The target is 7-carboxy-7-deazaguanine synthase from a Gammaproteobacteria bacterium. The site is a surface made mostly of loops, and the binder is a nanobody, numbered sequentially along its chain. No design here has been made or assayed: structures and effects on binding alike are computed.

Target sequence: MNISELFHSIQGEGHLTGKPMFFIRTQGCSVKCPIREVCDQPESLGFKGGTRYTPAELAALALAAVGPRGWVSITGGEPLEQSDFDELVIACRQADLFINVQTSGLKRVNAPWDWCTVSPKAPVAQLQLLFAQELKVVFTGQSLAVLTDYYQQFSASNYYLQPCWRDGGCNTQETLDKVYELNRLGMQWEFSAQWHKYLGVR

Starting nanobody: QVQLQESGGGLVQPGGSLRLSCIASGRTDSIFLLGWFRQVPGKERTFVSGIRWFNGSTYYVNSVKGRFTISRDRAKNTVYLQMNSLKPEDTAVYYCAALVLGEQPFYWGQGTQVTVSS

In the starting model, the nanobody's CDR3 runs along the target loop from Arg108 to Pro112, while CDR2 reaches target Trp113 and Gln133. Framework residues cover target Leu130 and Phe131 and extend toward Tyr151 and Ser155. Each round mutates the parent, the best design so far, and is judged against it.

Round 1 puts arginine in place of Leu101 and tryptophan in place of Phe106, both in CDR3. The leucine rests on target Ala111 and Pro112, the phenylalanine on target Arg108. Predicted affinity is much lower, and the variant cannot be placed reliably. A charge on a nonpolar patch or an oversized ring could each be responsible.

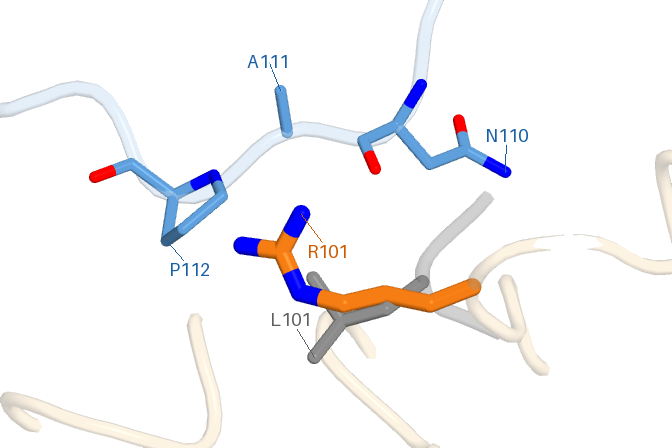
Arginine in place of Leu101 near target Asn110, Ala111 and Pro112, laid onto the parent's pose, with the old side chain gray, the new one orange and target residues blue. These views use one predicted model apiece and draw its polar contacts as dashes; the text counts only contacts that most of the models share.

Round 2 tries phenylalanine in place of Leu101, the residue against target Ala111 and Pro112. The calculation strongly disfavors it and settles on no dependable binding mode. Since the side chain stays hydrophobic, the ring's size or shape is the likelier problem.

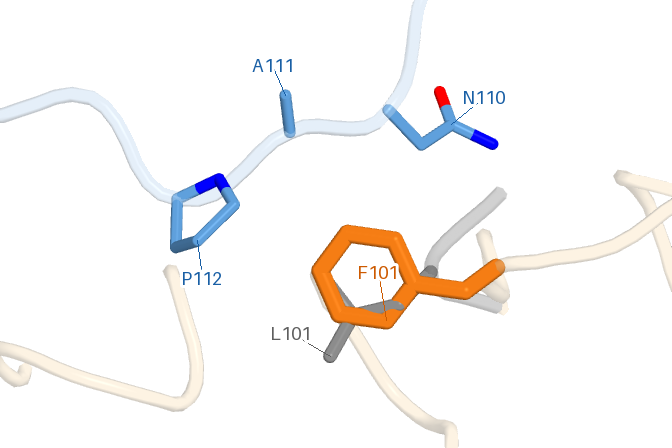
Phenylalanine in place of Leu101, overlaid on the parent's pose by target Asn110, Ala111 and Pro112.

Round 3 combines asparagine in place of Tyr59 with lysine in place of Phe106. Tyr59, in CDR2, lies on target Phe131 and Ala132 and hydrogen-bonds to Gln133; Phe106 meets target Arg108. Predicted binding is sharply reduced, leaving the pose uncertain. Two aromatic surfaces go at once, and lysine may repel the arginine.

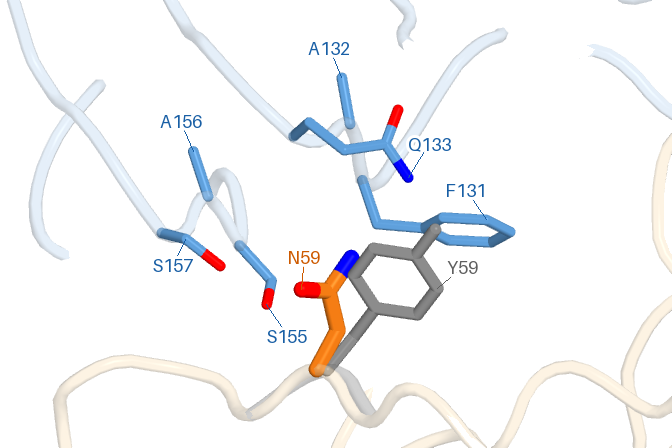
Asparagine in place of Tyr59, overlaid on the parent's pose near target Phe131, Ala132 and Gln133.

Round 4 has lysine in place of Arg52 and leucine in place of Glu103. Arg52, in CDR2, leans on target Trp113 and hydrogen-bonds to its backbone, while the backbone of Glu103 in CDR3 bonds to target Asn110. The pair is predicted to diminish binding greatly, and no trustworthy complex emerges. Lysine may miss arginine's flat, hydrogen-bonding tip, though the leucine could equally be at fault.

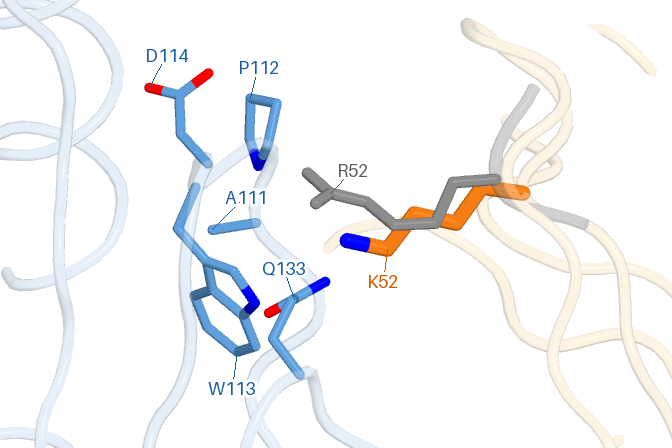
Lysine in place of Arg52, with target Pro112, Trp113 and Asp114.

Round 5 places tyrosine in place of Phe106, whose ring lies against target Arg108. The modelled interface improves greatly, and this variant becomes the parent. Tyr106 keeps the arginine contact, while binder Phe32 in CDR1 gains target Trp113 and Phe131, and binder Leu99 also reaches Phe131. The added hydroxyl shows no hydrogen bond to the target, so the benefit may come from a better seating of the neighboring loops.

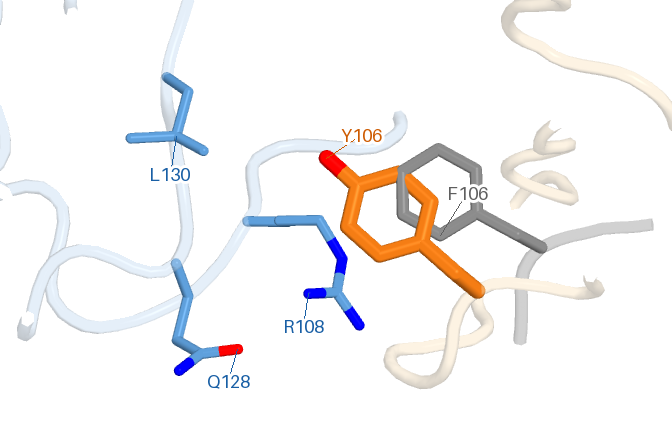
Tyrosine in place of Phe106, with target Arg108, Gln128 and Leu130.

Round 6 introduces leucine in place of Phe32 and arginine in place of Leu101. Phe32 touches target Asn110, Ala111, Trp113 and Phe131, whereas Leu101 now only grazes Asn110 and Ala111. Predicted affinity is far lower, with no reliable placement. Losing a well-surrounded ring is a plausible cause, but the arginine also appeared in round 1, and neither mutation is isolated.

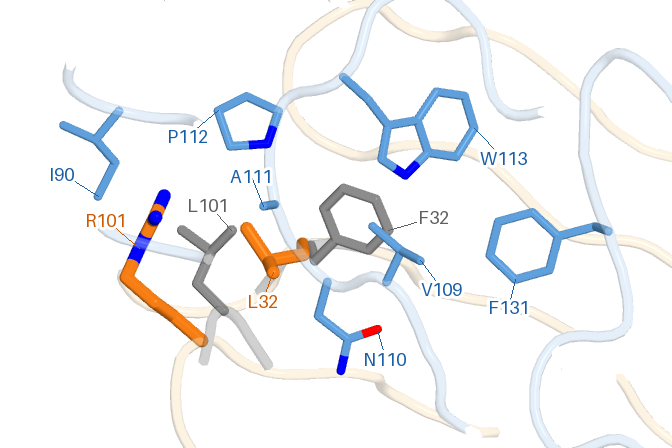
Leucine in place of Phe32 and arginine in place of Leu101, overlaid on the parent's pose near target Asn110, Ala111, Trp113 and Phe131.

Round 7 tests glycine in place of Pro105, a CDR3 residue that just brushes target Arg108. The mutation is heavily disfavored by the calculation, and the pose becomes uncertain. So slight a contact hardly explains this; proline may instead hold the loop in a shape that flexible glycine cannot maintain.

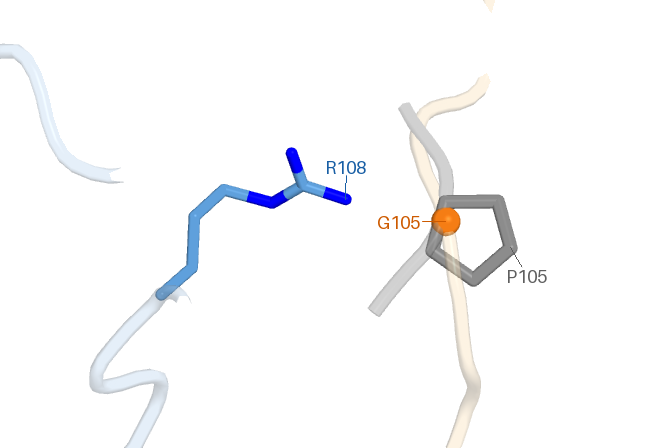
Glycine in place of Pro105, overlaid on the parent's pose beside target Arg108.

Round 8 uses phenylalanine in place of Leu99, which sits in CDR3 among target Arg108, Asn110 and Phe131. Predicted binding is greatly reduced, and the model offers no secure arrangement. This partly polar space may be too tight for a ring.

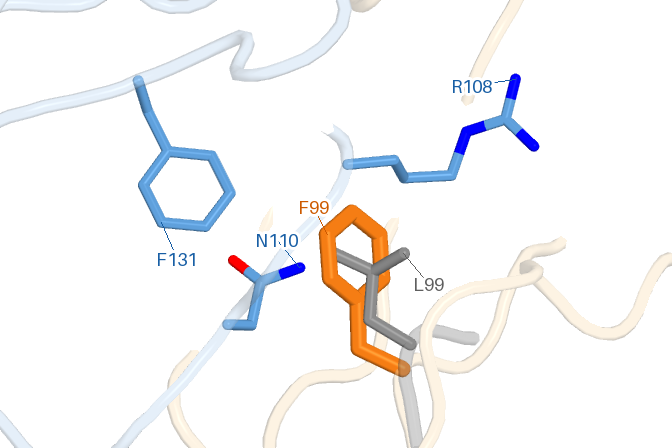
Phenylalanine in place of Leu99, with target Arg108, Asn110 and Phe131.

Round 9 puts leucine in place of Gln104, a CDR3 residue that hydrogen-bonds to target Arg108 through both backbone and side chain. Predicted affinity is much lower, and the binding mode is unresolved. Leucine cannot make the amide's bond to the target backbone, which may account for the drop.

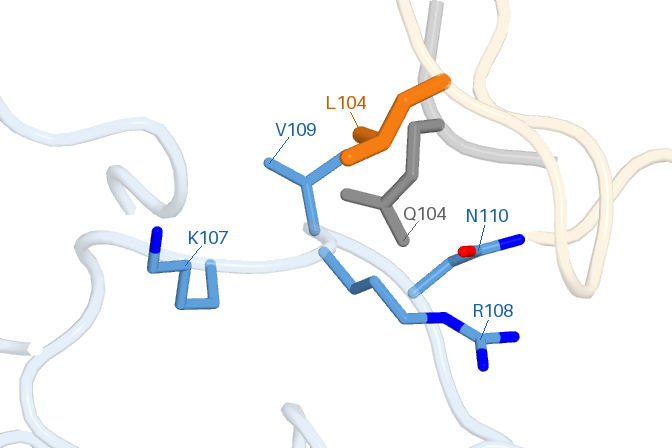
Leucine in place of Gln104, with target Lys107, Arg108, Val109 and Asn110.

Round 10 tries asparagine in place of Gly102, which makes a backbone-to-backbone hydrogen bond from CDR3 to target Asn110. Predicted binding is essentially unchanged, and the parent stays. The bond survives, although binder Phe32 loses target Trp113 and Phe131, and Leu99 loses Phe131. Asparagine can adopt many of glycine's backbone angles, which may explain the tolerance. Those aromatic contacts, moreover, are probably not the whole explanation for round 5.

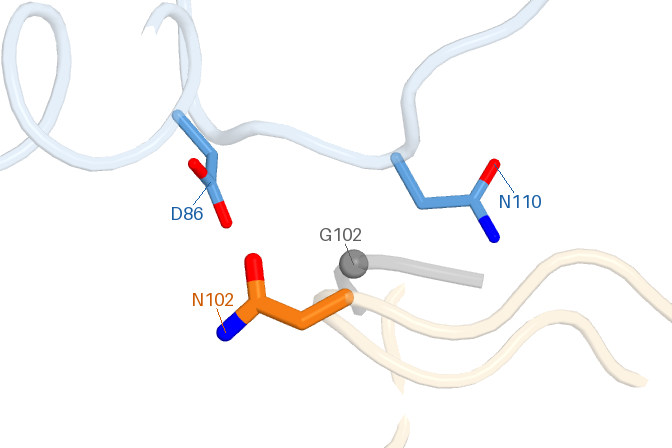
Asparagine in place of Gly102, with target Asp86 and Asn110.

Round 11 has tryptophan in place of Arg52, the residue that both touches target Trp113 and bonds to its backbone. The modelled interface deteriorates severely. The new ring still meets Trp113, but the hydrogen bond is gone. Binder Phe32 shifts from target Trp113 and Phe131 to Pro112, and Tyr59 also leaves Phe131. New contacts, including binder Leu101 with target Ile90, apparently cannot compensate.

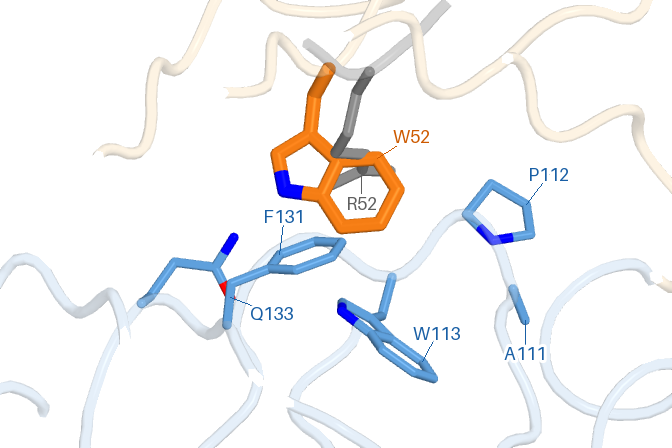
Tryptophan in place of Arg52, with target Pro112, Trp113, Phe131 and Gln133.

Round 12 brings glutamate in place of Leu99, amid target Arg108, Asn110 and Phe131. Predicted affinity is lower. Glu99 forms a salt bridge with Arg108, and binder Phe32 and Phe54 pick up target Pro112. However, Phe32 leaves Trp113 and Phe131, and binder Gly102 loses its bond to Asn110. The charge finds a partner, but the long side chain may displace the loop in doing so.

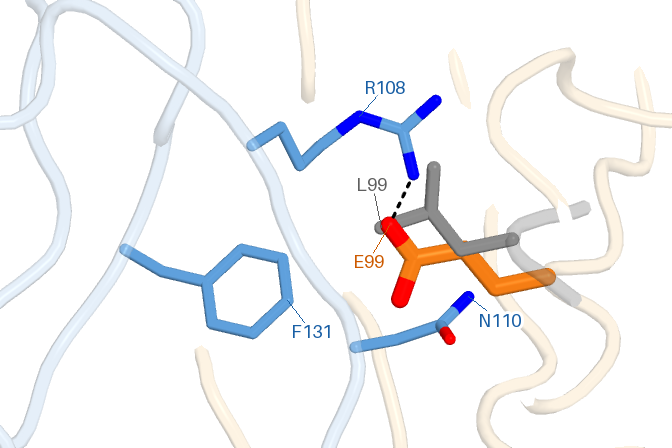
Glutamate in place of Leu99, with target Arg108, Asn110 and Phe131.

Round 13 tests proline in place of Gln104, whose backbone and side chain both bond to target Arg108. This is predicted to diminish binding substantially. The backbone bond remains, but the side-chain bond disappears and binder Phe32 loses target Phe131. As with leucine, the missing amide may matter, and proline also constrains the loop.

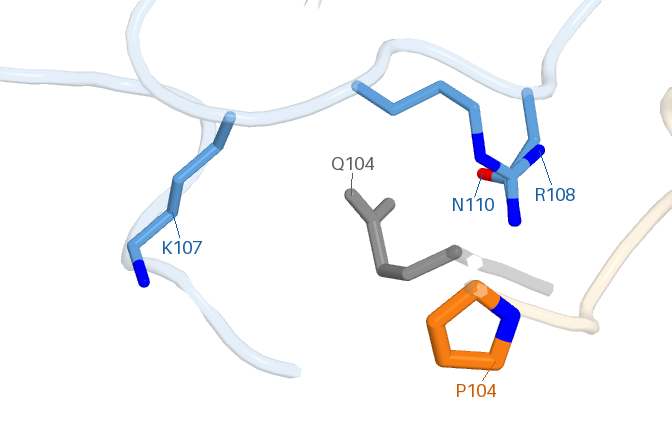
Proline in place of Gln104, with target Lys107, Arg108 and Asn110.

Round 14 pairs histidine in place of Tyr59 with glutamate in place of Gly102. The tyrosine spans target Phe131, Ala132 and Gln133, and the glycine bonds to the backbone of target Asn110. The calculation strongly disfavors the pair and finds no convincing pose. Histidine may fall short of tyrosine's reach, or glutamate may suit the loop less well than asparagine does.

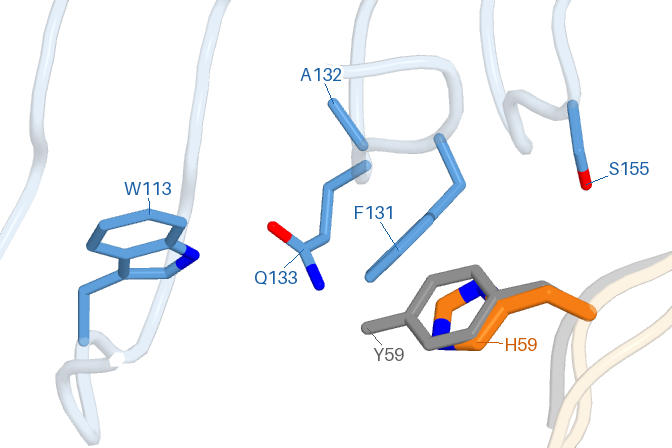
Histidine in place of Tyr59, with target Phe131, Ala132 and Gln133.

Round 15 combines tryptophan in place of Gln104 with leucine in place of Tyr106. Both old residues engage target Arg108, by hydrogen bonds and ring contact respectively. Predicted binding is far weaker, and the nanobody's position is unclear. Removing the amide and the ring together probably unsettles this contact, though their shares cannot be separated.

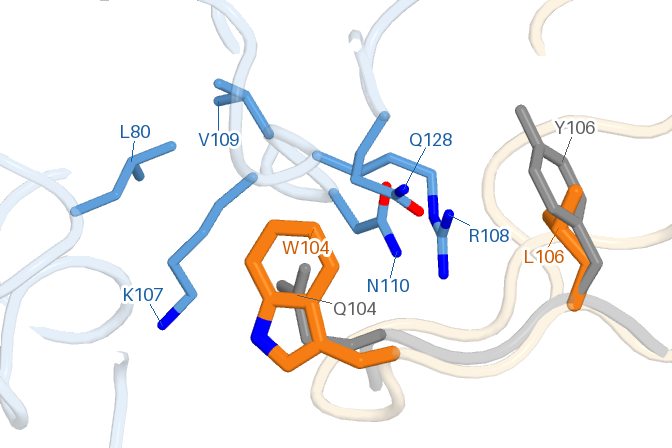
Tryptophan in place of Gln104 and leucine in place of Tyr106, overlaid on the parent's pose near target Lys107, Arg108 and Asn110.

Round 16 puts aspartate in place of Leu99 and leucine in place of Val100. Leu99 touches target Arg108, Asn110 and Phe131, and the backbone of Val100 bonds to Asn110. The pair is predicted to boost binding greatly and becomes the parent. Asp99 forms a salt bridge with Arg108 and a hydrogen bond to Asn110, while Leu100 retains the backbone bond. Binder Glu103 trades its bond to Asn110 for a salt bridge with target Lys107 and contact with Val109. Being shorter than glutamate, aspartate may pair with the arginine without displacing the loop, but Leu100 could share the credit.

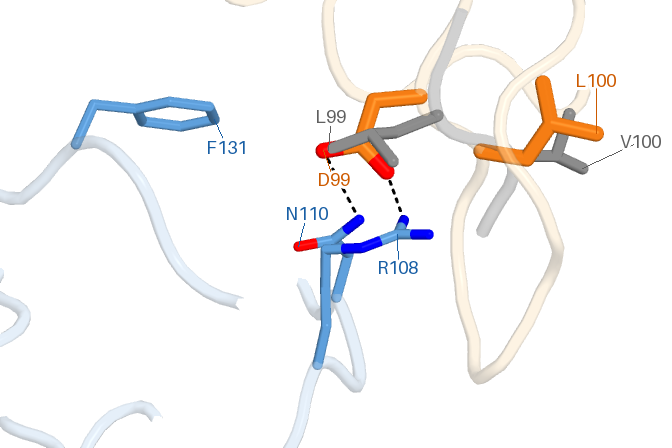
Aspartate in place of Leu99 and leucine in place of Val100, with target Arg108, Asn110 and Phe131.

Round 17 tries glycine in place of Pro105 on this new parent, where the proline again only skims target Arg108. The modelled interface deteriorates sharply. Glycine skims the arginine too, but binder Gly102 loses its bond to Asn110, and Glu103 abandons target Lys107 and Val109 to bond with Asn110 again. These shifts support the idea that proline organizes its neighbors.

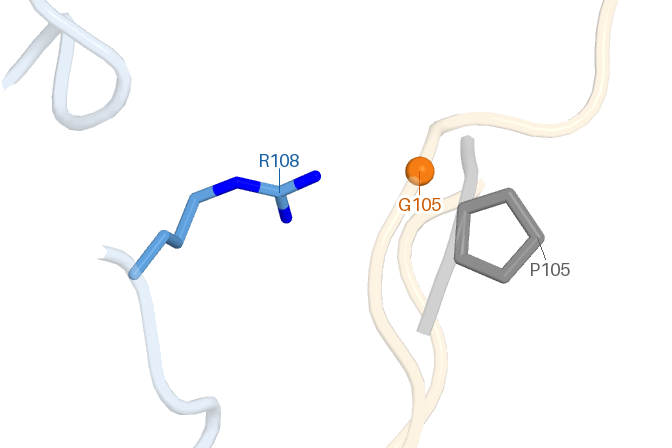
Glycine in place of Pro105, with target Arg108.

The best design overall is that of round 16, carrying Asp99, Leu100 and Tyr106. Its predicted binding is much better than the start's, and its interface is modelled with confidence.

Final nanobody: QVQLQESGGGLVQPGGSLRLSCIASGRTDSIFLLGWFRQVPGKERTFVSGIRWFNGSTYYVNSVKGRFTISRDRAKNTVYLQMNSLKPEDTAVYYCAADLLGEQPYYWGQGTQVTVSS

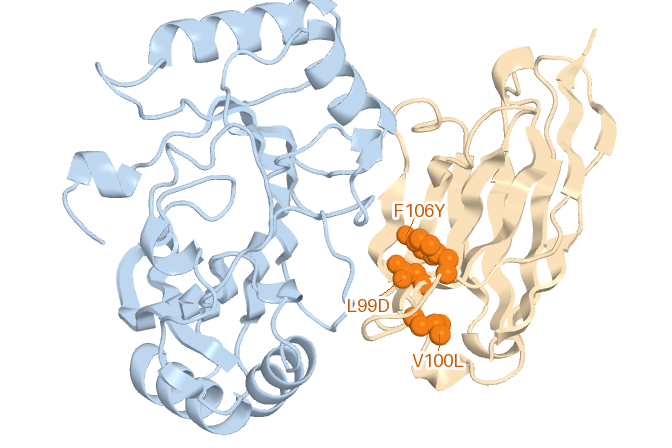
The whole final complex, with the target pale blue, the binder pale orange and the side chains that differ from the start as orange spheres.

For this target, the predictions favor a CDR3 that follows the Lys107 to Pro112 loop closely. On the binder, that means a short acid at 99, tested only together with Leu100, facing target Arg108 and Asn110; glutamate at 103 for target Lys107; and tyrosine at 106 against Arg108. Backbone hydrogen bonds from binder positions 100, 102 and 104 tie the loops together. Leu101, Gln104 and Pro105 are best kept, and position 102 accepts glycine or asparagine.

Outside CDR3, binder Phe32 and Tyr59 supply rings around target Phe131, and Arg52 bonds to the backbone of target Trp113, though only Arg52 is mutated on its own. Framework Phe37 and Phe47 cover target Leu130 and Asn62 bonds to target Tyr151 and Tyr159, all untested. The calculations argue against large rings at binder positions 52, 99 and 101, glutamate at 99, nonpolar replacements at 104 and glycine at 105.